Mutations in a nanobody designed against a polymerase beta nucleotidyltransferase domain

The target, a polymerase beta nucleotidyltransferase domain-containing protein from Bacteria candidate phyla, is: MNKKPTIKQKDIQAIVKKIAENYKPEKIYLFGSFAWGKPTYDSDVDLFIIKQTNKDRLSRDIEVQRIIKGILPVDSLVYTPNEVESRLGLGDFFIQDIINKGKIIYERTT

The starting nanobody is: QVQLVESGGGLVQAGGSLRLSCAASGSIFDFYDIGWYRQAPGKQRELVAAIYGGRRIKYADSVKGRFTLSRDNAKNTVYLQMNSLKPEDTAVYYCNVDSDEEYWGQGTQVTVSS

Here is the predicted structure of the unmutated complex.
Amino acid sequence: MNKKPTIKQKDIQAIVKKIAENYKPEKIYLFGSFAWGKPTYDSDVDLFIIKQTNKDRLSRDIEVQRIIKGILPVDSLVYTPNEVESRLGLGDFFIQDIINKGKIIYERTT
Amino acid sequence: QVQLVESGGGLVQAGGSLRLSCAASGSIFDFYDIGWYRQAPGKQRELVAAIYGGRRIKYADSVKGRFTLSRDNAKNTVYLQMNSLKPEDTAVYYCNVDSDEEYWGQGTQVTVSS
């Protein structure tokens, strides 16, 4: 790719819809520059994905990246609900910022 | 189950340096997020530095610019280089992977004298 396109909220929502349909996570937060900062067209889309799974973190990232197929530059982190709870209990300031300042852009309904 | 062993602590004068090591029994960087934590007497354990997704490094504000987290994949080892040490850095330092389980080792004592 010689130039990056300008990333719009509708592009982020379209990718999140693909992830929701194909990966079926519990919740997705948008964080980083597109949530609380000043994105540039060089900025990655930062997604924090909560998914109940017994797979390791590398496998989770591979599954998500395969769904995205490089349509957007997404930097994802995939945690289980229990992992999120543990990280918050340990005072993990990075995870805390995502939960407190991030934007919920997908949440599974019953 | 990955086992972790901390080492490299000691007694050092303020302004000095130490390098802590966290040696793992198996491959860690593709499968785990790794953090260094510390606990001083009478205080809660706090996160000092961590690596997320094998690439994203974050530091607590109190140590930014003084501490550097690095890794050696061949040795399955994470390092915490601690420079410009202050008495308030005195604590037992622990490394931990995977936040689902609360397995904490003995840690390594860092004591910074004034």
């Amino acid at each position: 790719m010689n130039k990056k396109p300008t990333i719009k909220q509708k592009d982020i929502q379209a990718i999140v819809k693909k992830i929701a349909e194909n990966y079926k996570p519990e919740k997705i937060y948008l964080f980083g520059s597109f949530a609380w900062g000043k994105p540039t067209y060089d900025s990655d889309v930062d997604l924090f994905i909560i998914k109940q799974t017994n797979k390791d973190r590398l496998s989770r990232d591979i599954e998500v990246q395969r769904i995205i197929k490089g349509i957007l530059p997404v930097d994802s982190l995939v945690y289980t609900p229990n992992e999120v709870e543990s990280r918050l209990g340990l005072g993990d300031f990075f995870i805390q910022d995502i939960i407190n300042k991030g934007k919920i852009i997908y949440e599974r309904t019953t | 189950q990955v086992q972790l062993v901390e080492s490299g602590g000691g007694l050092v004068q303020a302004g000095g340096s130490l390098r802590l090591s966290c040696a793992a029994s198996g491959s860690i960087f593709d499968f785990y997020d790794i953090g260094w934590y510390r606990q001083a007497p009478g205080k809660q354990r706090e996160l000092v530095a961590a690596i997320y997704g094998g690439r994203r490094i974050k530091y607590a504000d109190s140590v930014k610019g003084r501490f550097t987290l690095s890794r050696d994949n061949a040795k399955n080892t994470v390092y915490l280089q601690m420079n410009s040490l202050k008495p308030e850095d005195t604590a037992v330092y622990y490394c931990n992977v995977d936040s689902d389980e609360e397995y904490w080792g003995q840690g390594t004592q860092v004591t910074v004298s004034s």

The site combines target helices bearing R57, L58, D61, E83, R87, L90 and F93 to I95, strands bearing D75, L77 and Y79, and loop residues such as D56 and D92. Numbering is sequential along each chain rather than by an antibody scheme. All structures are predicted, and the binding outcomes are computed from them, not measured. Each step is compared with the parent sequence, the best design up to that point.

The first step tests Y52R+K58S in CDR2, and the predicted result is a loss in binding relative to the parent sequence. Binder Y52 lies against target L77, D92, F94 and I95 and hydrogen-bonds to D92. Arginine forms a salt bridge with D92 but loses I95 and brings its charge near target R87. Serine hardly reaches target F93 and F94, which the long K58 side chain covers. Either mutation could be responsible.

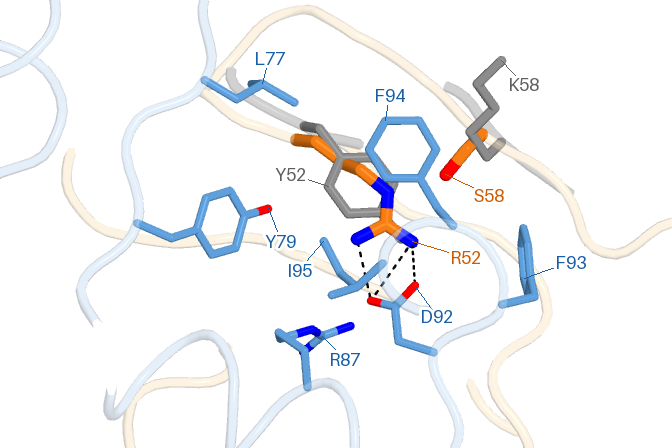
Y52R+K58S is shown with target L77, R87, D92, F93, F94 and I95, with old side chains in gray, new ones in orange and target residues in blue. The close-ups each come from a single predicted structure, whose polar contacts are dashed; only those that persist from model to model count as bonds in the text.

In the R56N variant, the modelled interaction is greatly weakened. Binder R56, in CDR2, forms salt bridges with target D46 and D75 and rests against target F31 and F94. Asparagine has neither the charge nor the reach, and the variant cannot be placed reliably on the target.

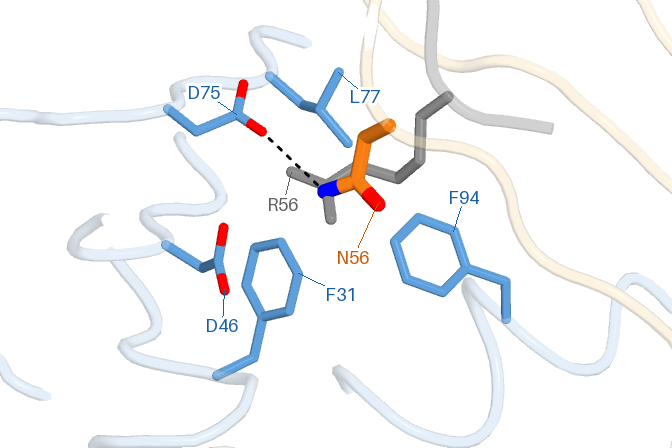
R56N is shown with target F31, D46, D75, L77 and F94.

D33L, in CDR1, is set against the parent sequence, and its predicted binding is far inferior. Binder D33 forms a salt bridge with target R57 and a hydrogen bond with target Y79. Leucine can make neither, which plausibly explains why no dependable complex emerges.

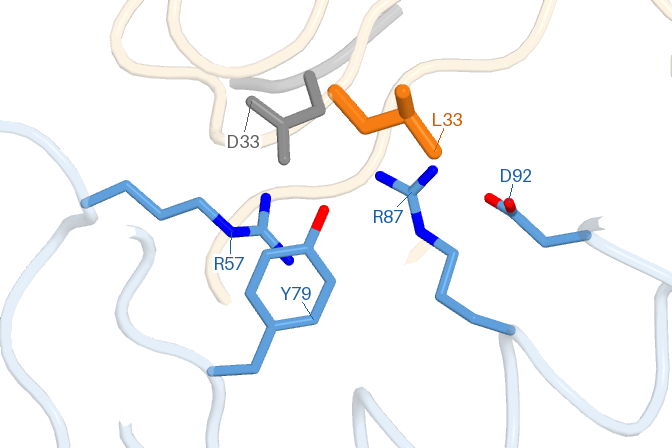
D33L, laid onto the earlier design's pose, is shown with target R57, Y79, R87 and D92.

For Y52K, the result is a large loss in predicted binding. The variant's position on the target is uncertain, so its contacts cannot be read. A flexible lysine is probably a poor substitute for a ring spread across target L77, F94 and I95, even with acidic D92 nearby.

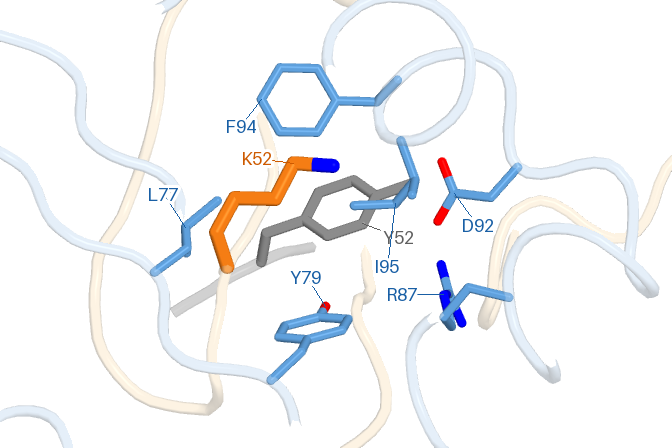
Y52K is shown with target L77, Y79, R87, D92, F94 and I95.

With I34G, the modelled interaction is strengthened. Neither residue at this CDR1 position makes steady contact with the target, but nearby binder Y32 now meets target L58 and hydrogen-bonds to D61, while binder F31 leaves L58. The effect appears indirect, perhaps because glycine lets the loop settle differently. I34G enters the parent sequence.

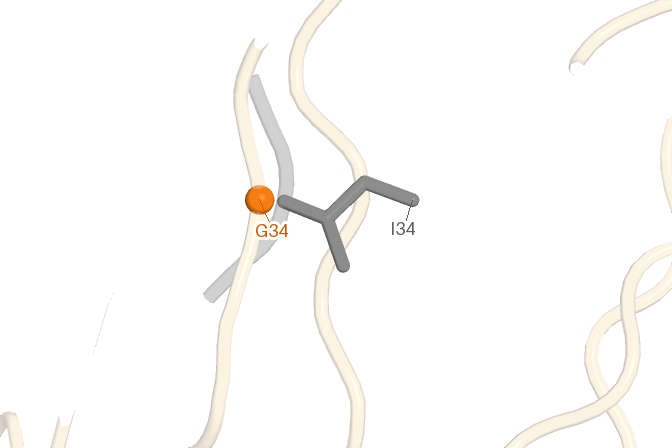
I34G is shown, with no target residue close enough to be drawn.

R55Y, in CDR2, is inferior to the parent sequence in predicted binding. Tyrosine still touches target D75 but cannot reproduce the arginine's salt bridge, and the hydrogen bond from binder Y32 to target D61 also disappears. Contact alone seems insufficient at this acidic residue.

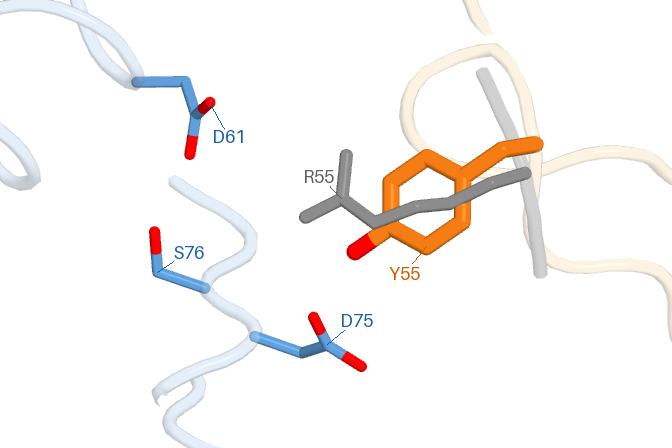
R55Y is shown with target D61, D75 and S76.

R56N, now on the I34G background, gives a large loss in computed binding. Asparagine hydrogen-bonds to target D75, and binder R55 gains a salt bridge with target D61. These apparently do not repay the loss of the R56 salt bridges and its contacts with target F31 and F94.

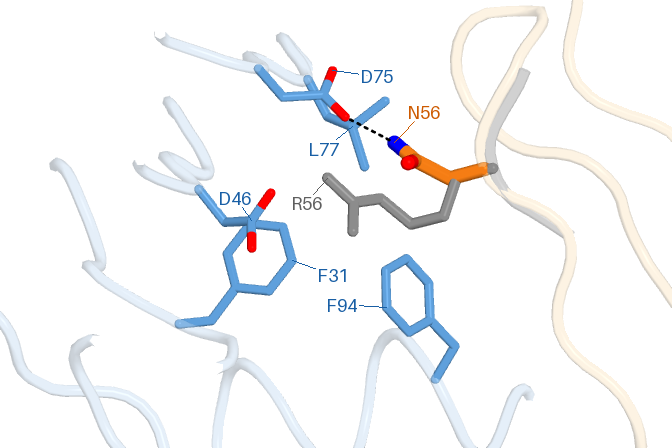
R56N is shown with target F31, D46, D75, L77 and F94.

In the D98L variant, the predicted interaction is strengthened. Binder D98, in CDR3, forms salt bridges with target R57 and R87 and a backbone hydrogen bond to R57. Leucine gives these up and lies against R57, E83 and R87. Charged side chains have nonpolar stems, and covering them may be worth more than burying a carboxylate near acidic E83. D98L is carried forward.

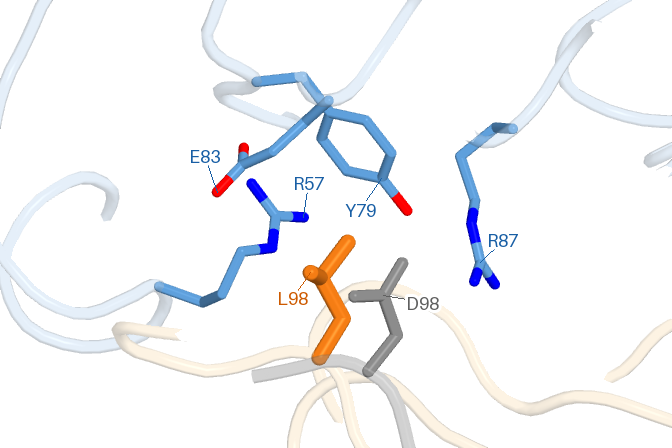
D98L is shown with target R57, Y79, E83 and R87.

S99D, in CDR3, is indistinguishable from the parent sequence in predicted binding. Serine and aspartate both only graze target R57 and E83, so the new charge finds no firm partner. Framework Y37 of the binder gains contact with target R87 without evident benefit, and the mutation is not kept.

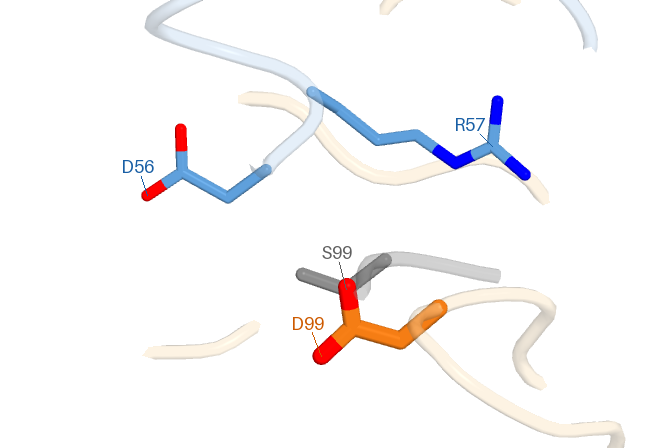
S99D is shown with target D56 and R57.

For D33E, the computed result is parity with the parent sequence. Glutamate preserves the salt bridge with target R57 and the hydrogen bond with Y79, while close packing shifts from R57 to Y79. The position seems to need a carboxylate but to tolerate an extra methylene. The parent sequence retains D33.

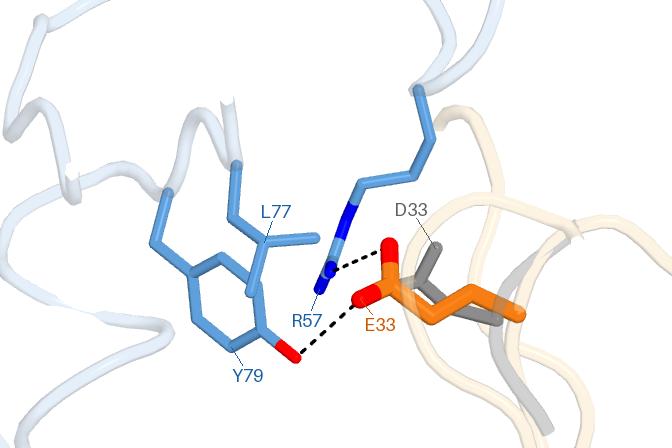
D33E is shown with target R57, L77 and Y79.

With R56N+D100S, the modelled interaction is strengthened. Binder N56 gives up the arginine's salt bridges and only brushes target F94. In CDR3, D100 has no steady contact, whereas S100 sits against target D56, and binder S99 gains a backbone hydrogen bond to target R60. Removing a negative charge may let the loop approach D56. However, D100S is not tested alone, and the background has acquired D98L since R56N was last tried, so the credit cannot be assigned. Both mutations are carried forward.

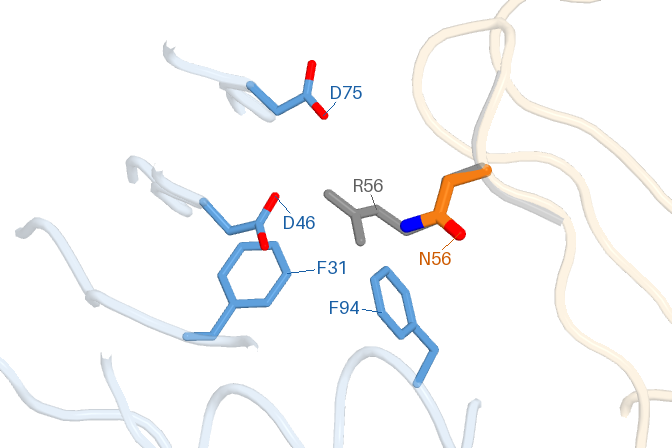
R56N is shown with target F31, D46, D75 and F94.

L98Y+S100R is inferior to the parent sequence in predicted binding. Binder L98 now contacts target R57, Y79 and E83, whereas tyrosine keeps R57 and exchanges the others for R87. Arginine touches target D56, as serine does, without forming a salt bridge. The bond from binder S99 to target R60 is lost, suggesting that one or both larger residues displace CDR3.

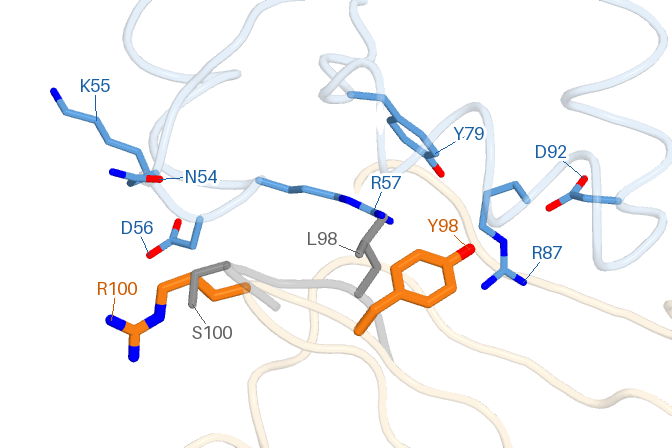
L98Y+S100R is shown with target N54, K55, D56, R57, Y79, R87 and D92.

The Y32F step produces a large loss in predicted binding. Binder Y32 lies against target R57, L58 and D61 and hydrogen-bonds to D61. Phenylalanine lacks only the hydroxyl yet keeps no steady contact, and binder F31 returns to L58. CDR3 also loses its contact with target E83 and its bond to R60. The hydroxyl appears to hold the ring in place and may indirectly support CDR3.

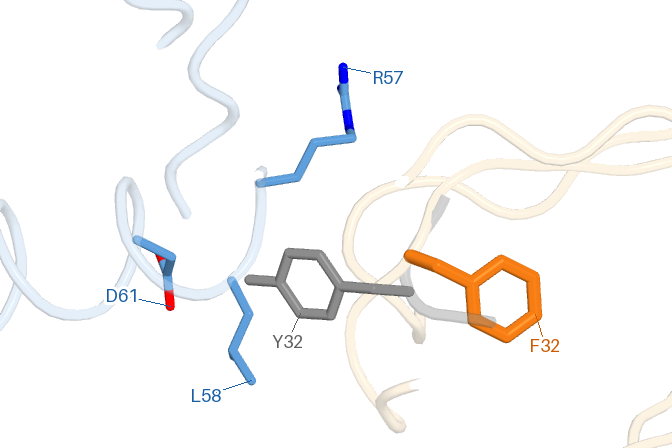
Y32F is shown with target R57, L58 and D61.

In the L98A variant, the computed interaction is greatly weakened. Alanine scarcely reaches target R57 and loses Y79 and E83, and binder S99 no longer bonds to target R60. This suggests that leucine contributes by filling space, beyond simply lacking the charge of aspartate.

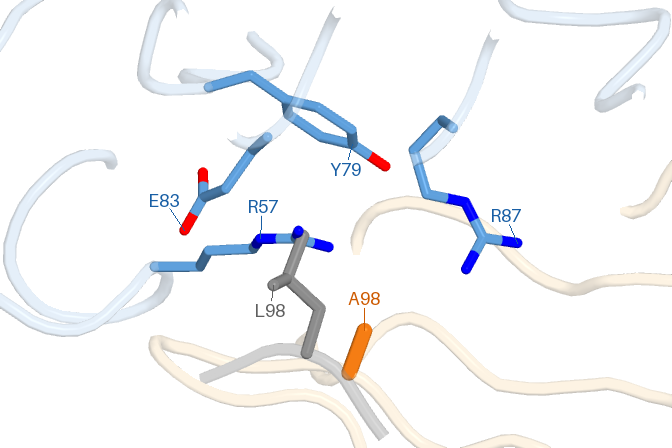
L98A is shown with target R57, Y79, E83 and R87.

R55Y+S100Q is far inferior to the parent sequence in modelled binding. Tyrosine again replaces the salt bridge to target D75 with simple contact. Glutamine stays against target D56 and adds a hydrogen bond to the backbone of N54, but the bond from binder S99 to target R60 is lost. R55Y is unfavorable alone on an earlier background, while the share of S100Q is unresolved.

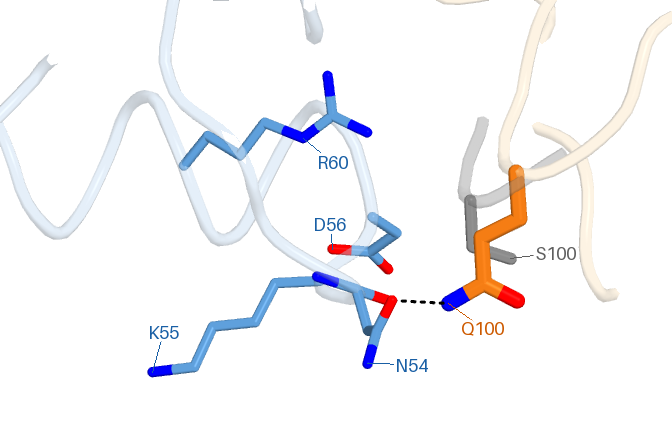
S100Q is shown with target N54, K55, D56 and R60.

For Y32R+D33Y, the result is a large loss in predicted binding. Binder R32 touches target L58 and forms a salt bridge with D61. Binder Y33 contacts target R57, L77 and Y79 and hydrogen-bonds to D61, but lacks the aspartate's bonds to R57 and Y79. CDR3 loses its contacts with target E83, R60 and D56, so the new CDR1 interactions seem to come at the expense of the wider fit.

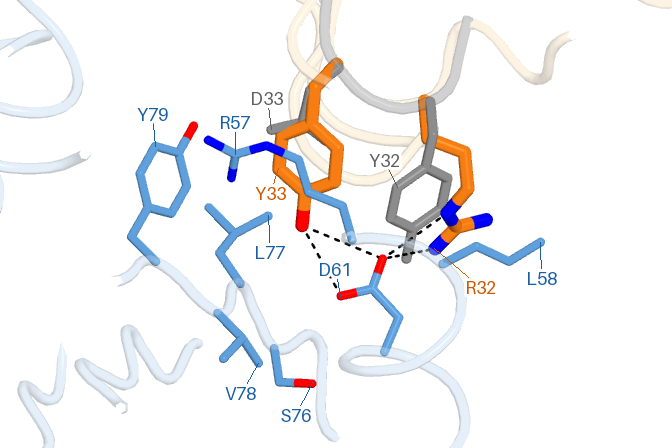
Y32R+D33Y is shown with target R57, L58, D61, S76, L77, V78 and Y79.

With Y32I+N96S, the predicted interaction is weakened. Isoleucine retains target L58 but loses R57 and D61, including the hydrogen bond. Serine at CDR3 position 96 preserves the asparagine's hydrogen bond to target R87. The contacts point toward Y32I, although the two mutations are not separated.

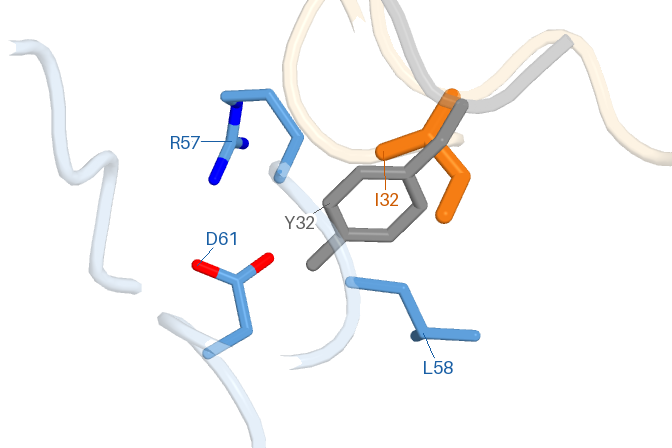
Y32I is shown with target R57, L58 and D61.

N56V+S99Y is inferior to the parent sequence in computed binding. Valine, like asparagine, makes only marginal contact with target F94. Binder Y99 rests against target D56 and hydrogen-bonds to it, in place of the backbone bond to R60, and binder Y32 packs less closely with target D61. Bulk at position 99 may shift the loops, but a cost from N56V cannot be excluded.

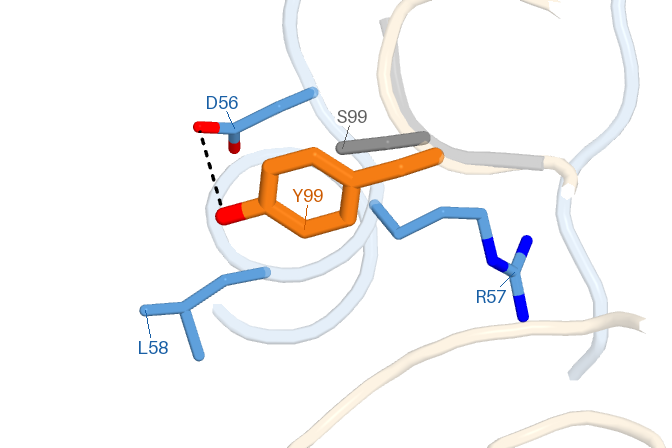
S99Y is shown with target D56, R57 and L58.

The R55A step gives a large loss in predicted binding. Alanine has no steady target contact, so the salt bridge with target D75 disappears, and binder S99 also loses its bond to target R60. Together with R55Y, this supports a need for a long, positive side chain here.

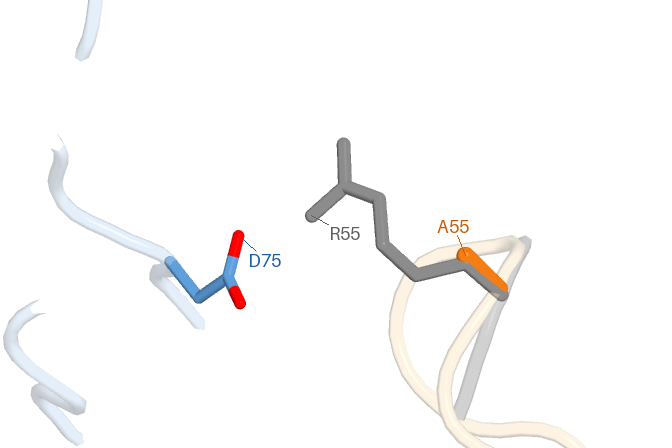
R55A is shown with target D75.

The best design carries I34G+R56N+D98L+D100S, with a confidently modelled interface and far better predicted binding than the start. Its sequence is: QVQLVESGGGLVQAGGSLRLSCAASGSIFDFYDGGWYRQAPGKQRELVAAIYGGRNIKYADSVKGRFTLSRDNAKNTVYLQMNSLKPEDTAVYYCNVLSSEEYWGQGTQVTVSS

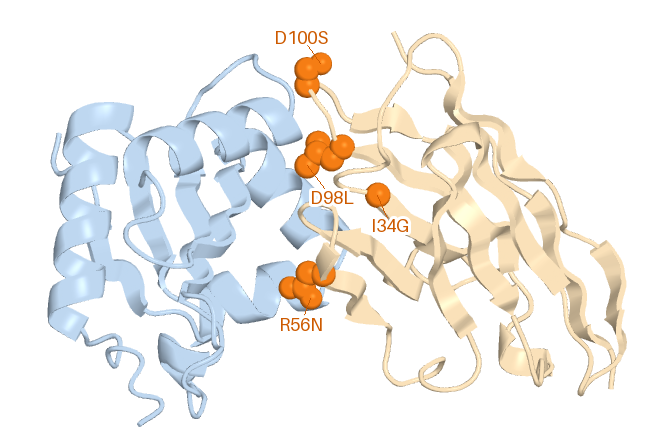
The whole final complex is shown with the target in pale blue, the binder in pale orange and the side chains that differ from the start as orange spheres.

The predictions favor a binder with tyrosine at 32 to bond to target D61, aspartate or glutamate at 33 for target R57 and Y79, and arginine at 55 for target D75. Glycine at 34 appears to help by positioning CDR1. Binder Y52 covers the hydrophobic patch of target L77, F94 and I95, with K58 alongside at F93 and F94. Binder framework residues Y37, L47, A60 and W104 cover target L90 and F93, and binder N96 and E102 bond to target R87, although none of these is tested singly.

In CDR3, the predictions favor leucine at 98 against target R57, Y79 and E83, and are consistent with small residues at 99 and 100 that let the backbone reach target R60. They disfavor a basic residue at 52, alanine at 98, and loss of the hydroxyl at 32, the acid at 33 or the positive charge at 55. Replacing binder R56 is favorable only in a design that also carries L98 and S100, and is strongly disfavored in both backgrounds tested without them.